# A nanobody against a KTSC domain-containing protein

The target is a KTSC domain-containing protein from Pedobacter agri.

Target sequence: MKNYQLTITVGTDNRKFDLAEYMFHDGERCKYHVFENGILLAAFVPDHHNFLQLCKNPGHLDDDLVDLLADSLESHIPPIPKVI

Starting nanobody, numbered sequentially along the chain: QVQLVESGGGLVQAGASLRLSCAASGSVLSRSTRSMGWYRQAPGKQRELVAAIRLRGSRTNYADSVKGRFTISRDRAKNMVYLQMNSLKPEDTAVYYCNFYSRYPDDREESWGQGTQVTVSS

All structures and binding changes here come from a computer model's assessment of predicted interfaces, not from measurement.

## The three binding loops

The starting nanobody, the first parent, has no reliably modelled pose, so its contacts are unknown. What happens when Arg103 in CDR3 is changed to Phe? Predicted affinity is about the same, and the pose stays uncertain. The parent is kept.

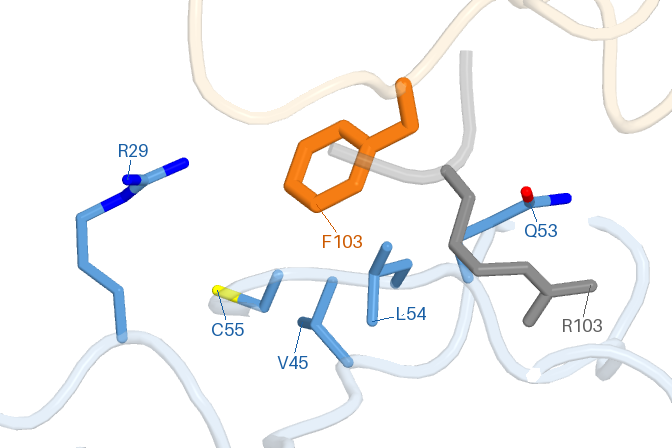
Arg103 to Phe near target Arg29, Val45 and Gln53, with the old binder laid onto the new pose, the old side chain gray, the new one orange and target residues blue. These views use one predicted model apiece and draw its polar contacts as dashes; only those that persist from model to model count as bonds in the text.

What about Ser35 to Thr, which adds a methyl group in CDR1? The calculation is indifferent. With no dependable pose there are still no contacts to interpret, and the replacement is set aside.

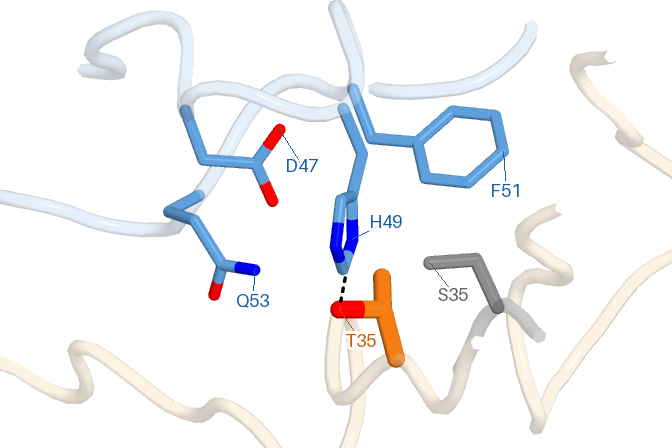
Ser35 to Thr near target His49 and Phe51.

How does the same parent respond to Gly57 to Thr in CDR2, together with Pro105 to Gly and Glu110 to Asp in CDR3? This mutant is favored by the calculation and becomes the parent. In its pose, Thr57 grazes the target's Asp67 and Asp71, Asp110 brushes the target's His48, and Gly105 forms a backbone-to-backbone hydrogen bond with the target's Leu54. Glycine has the flexibility and amide hydrogen that proline lacks, which may help, though credit cannot be divided among the three.

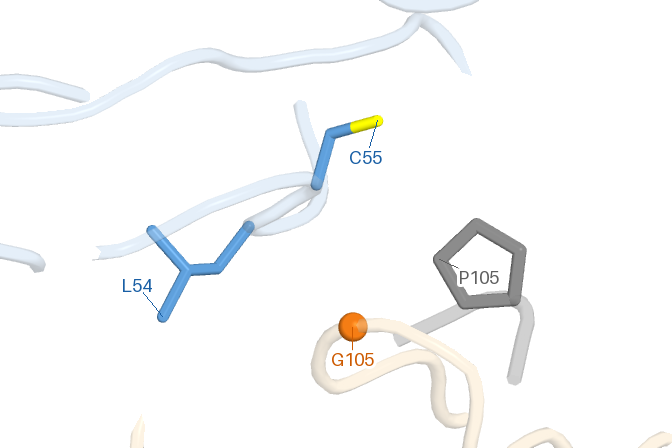
Pro105 to Gly beside target Leu54 and Cys55, with the old binder laid onto the new pose.

## CDR2 and CDR1 along the acidic helix

The binder's Arg59 lies against the target's Glu74 and forms a salt bridge with it. What does Arg59 to Ser do? It is predicted to be tolerated, without a gain, so arginine stays. Ser59 and nearby Thr57 both hydrogen-bond to the target's Asp71, perhaps offsetting the lost bridge.

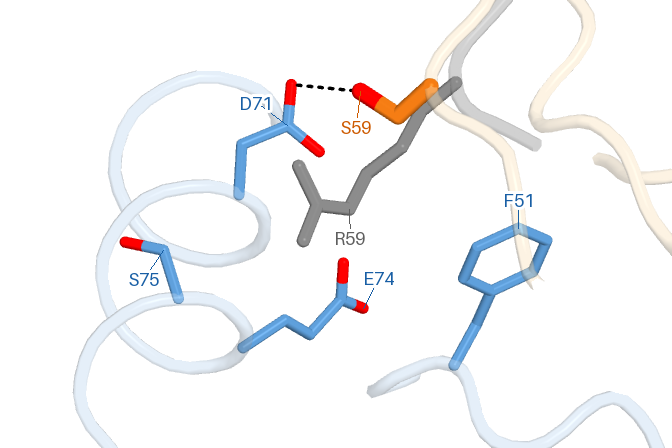
Arg59 to Ser near target Asp71 and Glu74.

In CDR1, Ser32 rests against the target's Asp63. How does Ser32 to Ala, which removes a hydroxyl, fare? Predicted affinity is higher, and alanine is carried forward. Ala32 contacts the target's Asp63 and Val66, while the backbones of binder residues 32 and 33 gain hydrogen bonds to target Asp63 and Asp67, respectively. A small nonpolar side chain may let the loop settle closer to the helix.

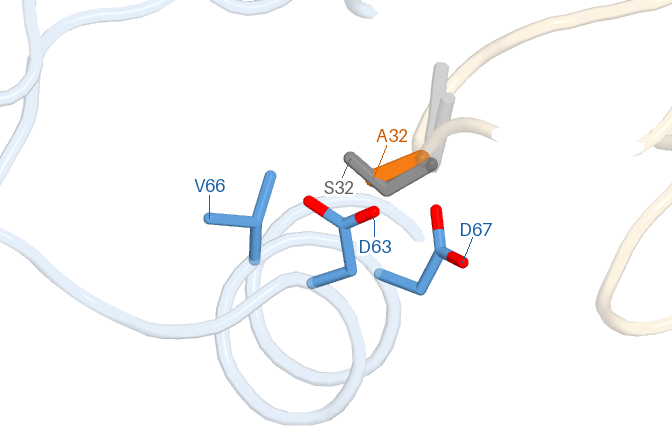
Ser32 to Ala beside target Asp63, Val66 and Asp67.

The binder's Arg34 makes no lasting contact with the target. Does reversing its charge, Arg34 to Glu, matter? The calculation sees little difference, and the parent stands. Glu34 also stays clear of the target, which probably explains the indifference.

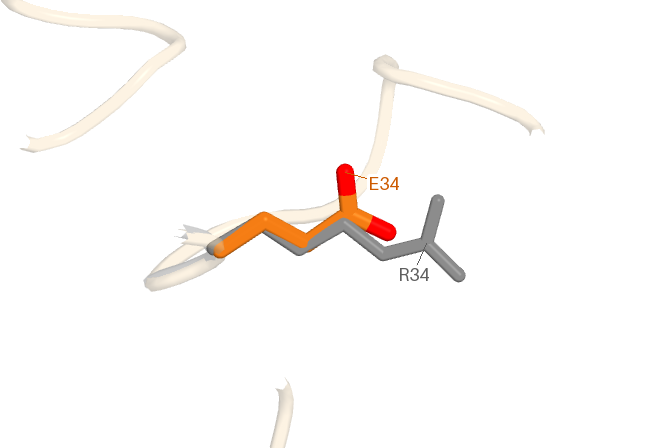
Arg34 to Glu, with no target residue close enough to draw.

## The target's strands and histidine loop

The binder's Thr33 touches and hydrogen-bonds to the target's Gln53, and its backbone bonds to both Gln53 and Asp67. What follows from Thr33 to Asn? The replacement is predicted to be tolerated but no better, and is dropped. Asn33 keeps those backbone bonds and trades the side-chain bond for one to the target's Leu54 backbone, while the binder's Ala32 and Arg103 lose backbone bonds. Another small polar residue apparently serves about as well.

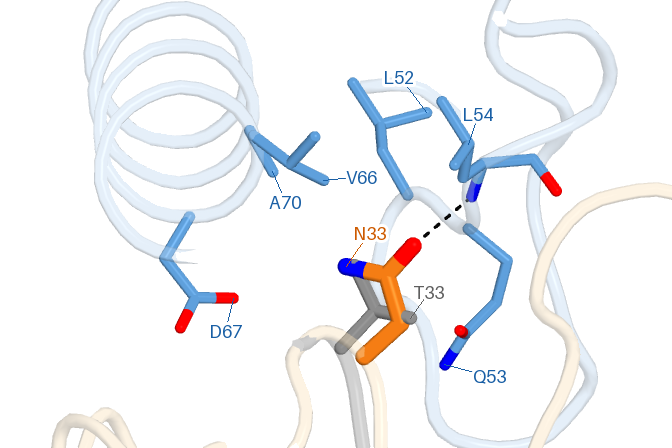
Thr33 to Asn near target Gln53, Leu54 and Asp67.

The binder's Ser35 hydrogen-bonds to the target's His49 and touches its Phe51, and Ala52 in CDR2 lies against both rings. What if Ser35 to His is paired with Ala52 to Ser? The pair is strongly disfavored by the calculation and is discarded. The model can no longer place the nanobody reliably. Histidine may crowd the site, or serine may spoil a nonpolar contact, but neither is tested alone.

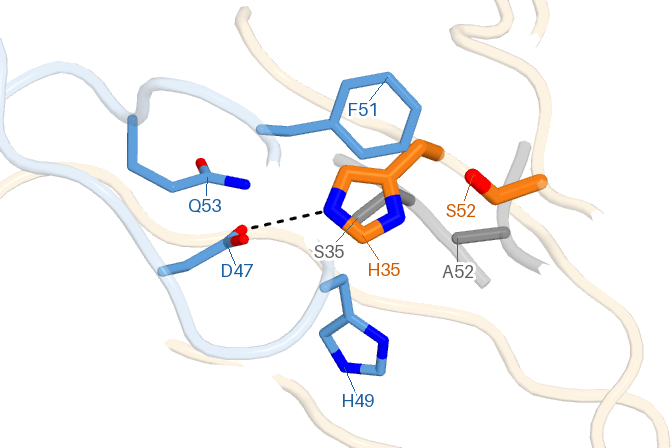
Ser35 to His and Ala52 to Ser near target His49 and Phe51.

Close by, Tyr101 in CDR3 leans on the target's Asp47, His48 and Gln53. What comes of combining Tyr101 to Leu with Ser35 to Thr? The combination is predicted to stabilize the complex and becomes the parent. Thr35 keeps serine's contacts, while Leu101 sits against the target's Asp47, His48 and His49. Elsewhere, the binder's Tyr104 reaches the target's Cys55, though Ala32, Thr33 and Arg103 give up some contacts. Leucine may fit the histidine loop better, but the earlier test of Thr35 had no reliable pose and cannot separate their roles.

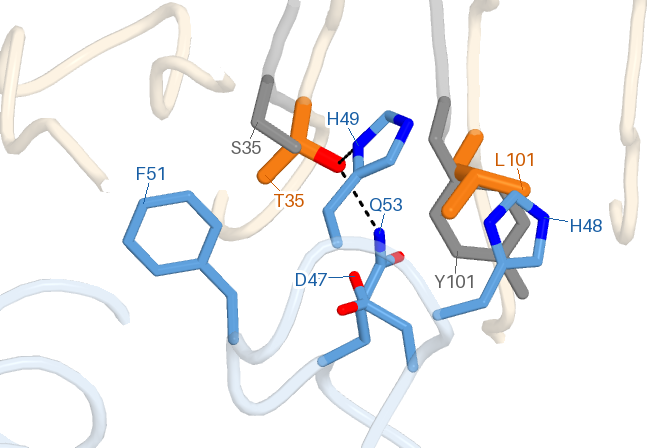
Tyr101 to Leu and Ser35 to Thr near target Asp47, His48, His49 and Phe51.

## Charged partners across the interface

In this parent, the binder's Arg59 lies along the target's Phe51, Asp71 and Glu74, with a salt bridge to Glu74 and a hydrogen bond to Ser75. How does Arg59 to Ser do here? Predicted affinity is lower, so arginine remains. Ser59 offers only its hydrogen bond to the target's Asp71, and binder Ala32 slips off target Asp63. Arginine is more engaged than in the earlier test, so removing it probably costs more.

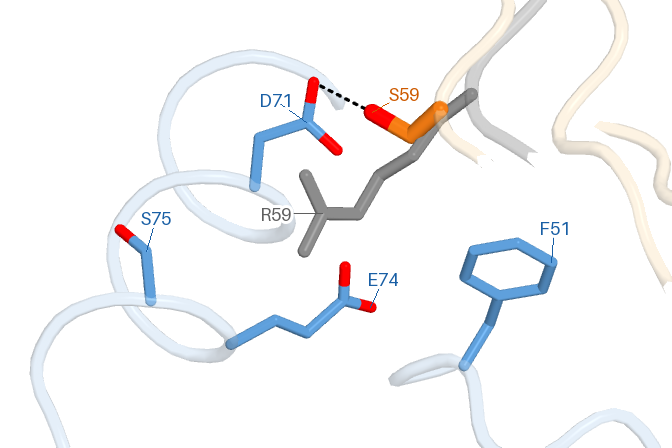
Arg59 to Ser near target Phe51, Asp71, Glu74 and Ser75.

The binder's Tyr104 rests on the target's Cys55. What is the effect of Tyr104 to Arg? It is predicted to be advantageous and is carried forward. Arg104 lies against the target's Leu54 and forms a salt bridge with its Asp63. In CDR2, Arg56 also bridges to that aspartate and Arg54 meets the target's Asp67, although binder Ala32 loses touch with Asp63. A long, positive side chain seems well suited to this acidic surface.

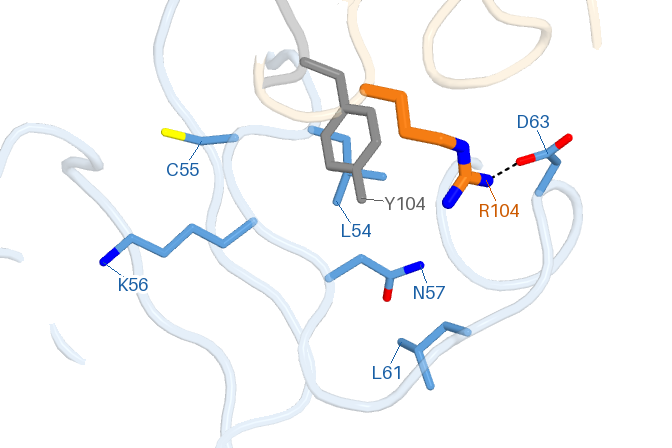
Tyr104 to Arg near target Leu54, Cys55 and Asp63.

The binder's Asp110 hydrogen-bonds to the target's His48. What happens with Asp110 to Asn, similar in shape but uncharged? The change is predicted to be severely damaging and is rejected. Asn110 only skims that histidine. The binder's Asn99 gains a bond to it, but framework Tyr39 loses one, and Arg56 loses its bridge to the target's Asp63. A carboxylate, the stronger hydrogen-bond acceptor, may hold His48 in a way an amide cannot.

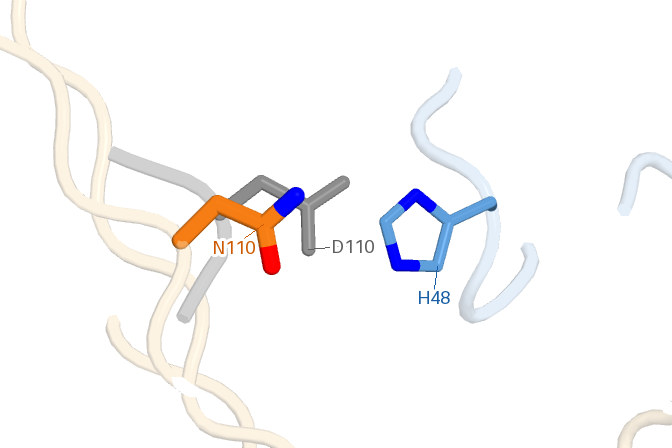
Asp110 to Asn beside target His48.

## Around the target's Gln53 and the neighboring loops

The binder's Arg103 covers the target's Val45 and Gln53 but sits near a like charge, the target's Arg29. How does Arg103 to Val turn out? Predicted affinity is much lower, and the parent is kept. Val103 touches only the target's Gln53, and binder Thr33 loses its bond to the target's Leu54 backbone. Arginine's reach seems to be worth more than any repulsion costs.

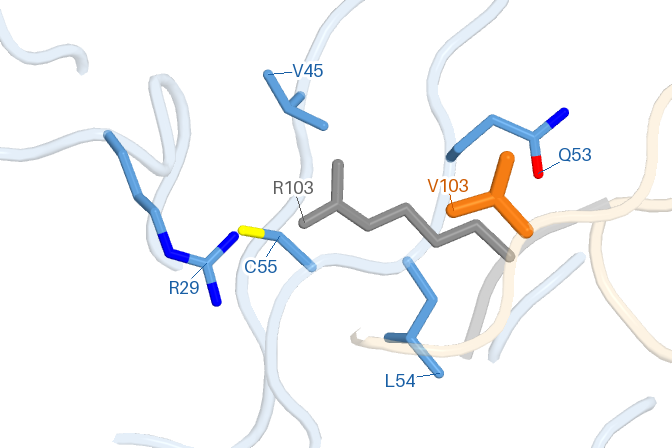
Arg103 to Val near target Arg29, Val45 and Gln53.

The binder's Thr33 now nestles against the target's Gln53 and Leu54, hydrogen-bonding to the Leu54 backbone and, through its own backbone, to Asp67. What does Thr33 to Trp bring? It is predicted to destabilize the complex greatly and is not adopted. Trp33 touches the target's Asp63 and makes a backbone bond to Gln53, but threonine's bonds disappear, as does binder Arg56's bridge to Asp63. Since asparagine was tolerated, the large ring is the likely problem.

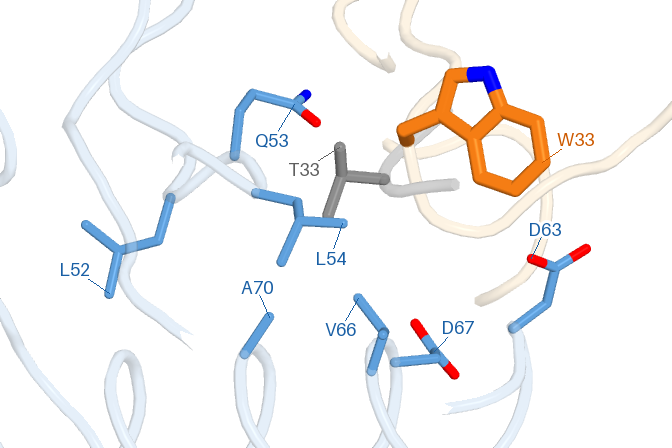
Thr33 to Trp near target Gln53, Leu54, Asp63 and Asp67.

The binder's Arg59 still bridges to the target's Glu74, Asp110 bonds to the target's His48, and Arg108 has no persistent partner. What is the result of Arg59 to Ser, Arg108 to Glu and Asp110 to Glu together? The calculation heavily disfavors this mutant, leaving the parent in place. Ser59 hardly reaches the target's Phe51 and Asp71, Glu108 finds no partner, and Glu110 keeps the histidine bond. Losing Arg59 probably contributes, as may a more negative binder facing an acidic target, but the shares are unknown.

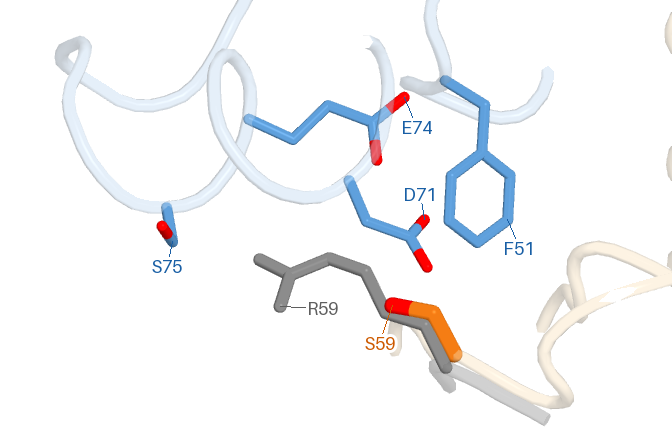
Arg59 to Ser near target Phe51, Asp71 and Glu74.

The binder's Arg31 lightly touches the target's Asp63 and Asp67, Leu101 sits on the histidine loop, and Gly105 pairs with the target's Leu54 backbone. How do Arg31 to Lys, Leu101 to Ile and Gly105 to Leu fare as a set? Predicted affinity is far lower, and none is kept. Lys31 has no steady contact, while Ile101 retains leucine's partners. Leu105 lies against the target's Leu54 and Cys55 without the backbone bond, and binder Thr33 loses its hold on Leu54. Bulk at position 105 may disrupt the backbone pairing, though this mutant does not isolate it.

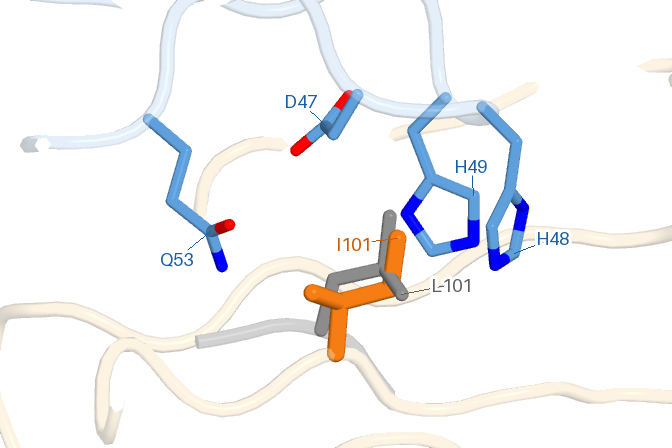
Leu101 to Ile beside target Asp47, His48 and His49.

The binder's Arg103 remains on the target's Val45 and Gln53, close to Arg29. What about the opposite charge, Arg103 to Asp? It is disfavored by the calculation, and the parent stays. Asp103 touches only the target's Gln53 and forms no bridge to Arg29. Like valine, it seems too short to reach Val45, although the contacts do not explain why valine fares worse.

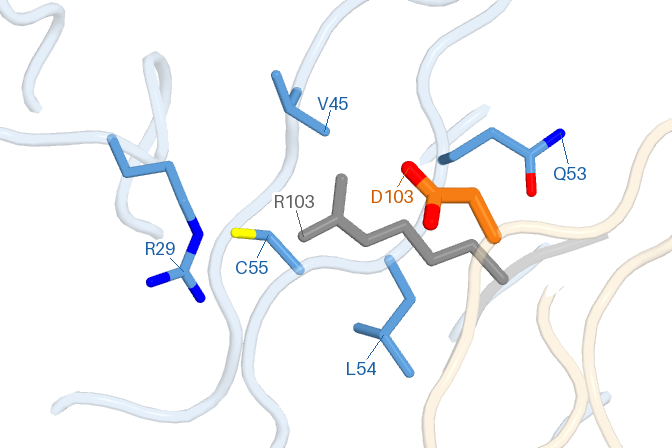
Arg103 to Asp near target Arg29, Val45 and Gln53.

## The assembled interface

The best design is the mutant that introduced Arg104, and it also carries Ala32, Thr35, Thr57, Leu101, Gly105 and Asp110. It has a confidently modelled interface and far higher predicted affinity than the starting nanobody.

Final sequence: QVQLVESGGGLVQAGASLRLSCAASGSVLSRATRTMGWYRQAPGKQRELVAAIRLRTSRTNYADSVKGRFTISRDRAKNMVYLQMNSLKPEDTAVYYCNFLSRRGDDREDSWGQGTQVTVSS

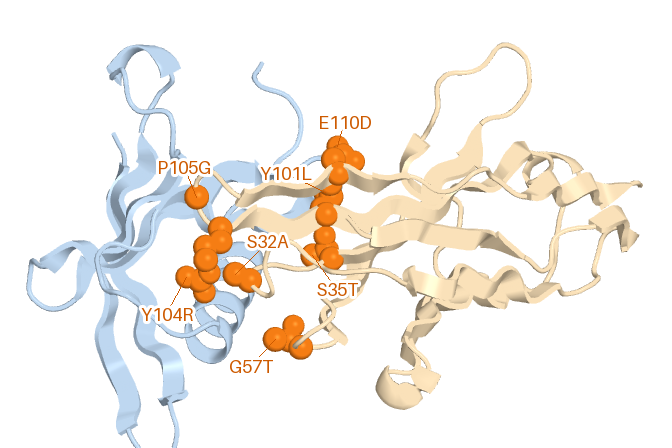
The final complex, with the target pale blue, the binder pale orange and side chains that differ from the start as orange spheres.

Along the target's acidic helix, from Asp63 to Glu74, the predictions favor long, positive side chains. Replacements support arginine at binder positions 59 and 104, while the untested Arg54 and Arg56 add further salt bridges. Small Ala32 is preferred to serine beside the helix.

Along the target's Gln53 and Leu54, the model favors a small polar residue at binder position 33, arginine at 103 to reach the target's Val45, and designs with Gly105 pairing backbone to backbone. Around the target's His48, His49 and Phe51, it favors a carboxylate at binder position 110 and designs with compact Thr35, Ala52 and Leu101, backed by framework Tyr39.

The predictions argue against a bulky ring at binder position 33, short side chains at 59 or 103, and a neutral amide at 110. His35 with Ser52, and Leu105, also call for caution, though they are seen only in combinations.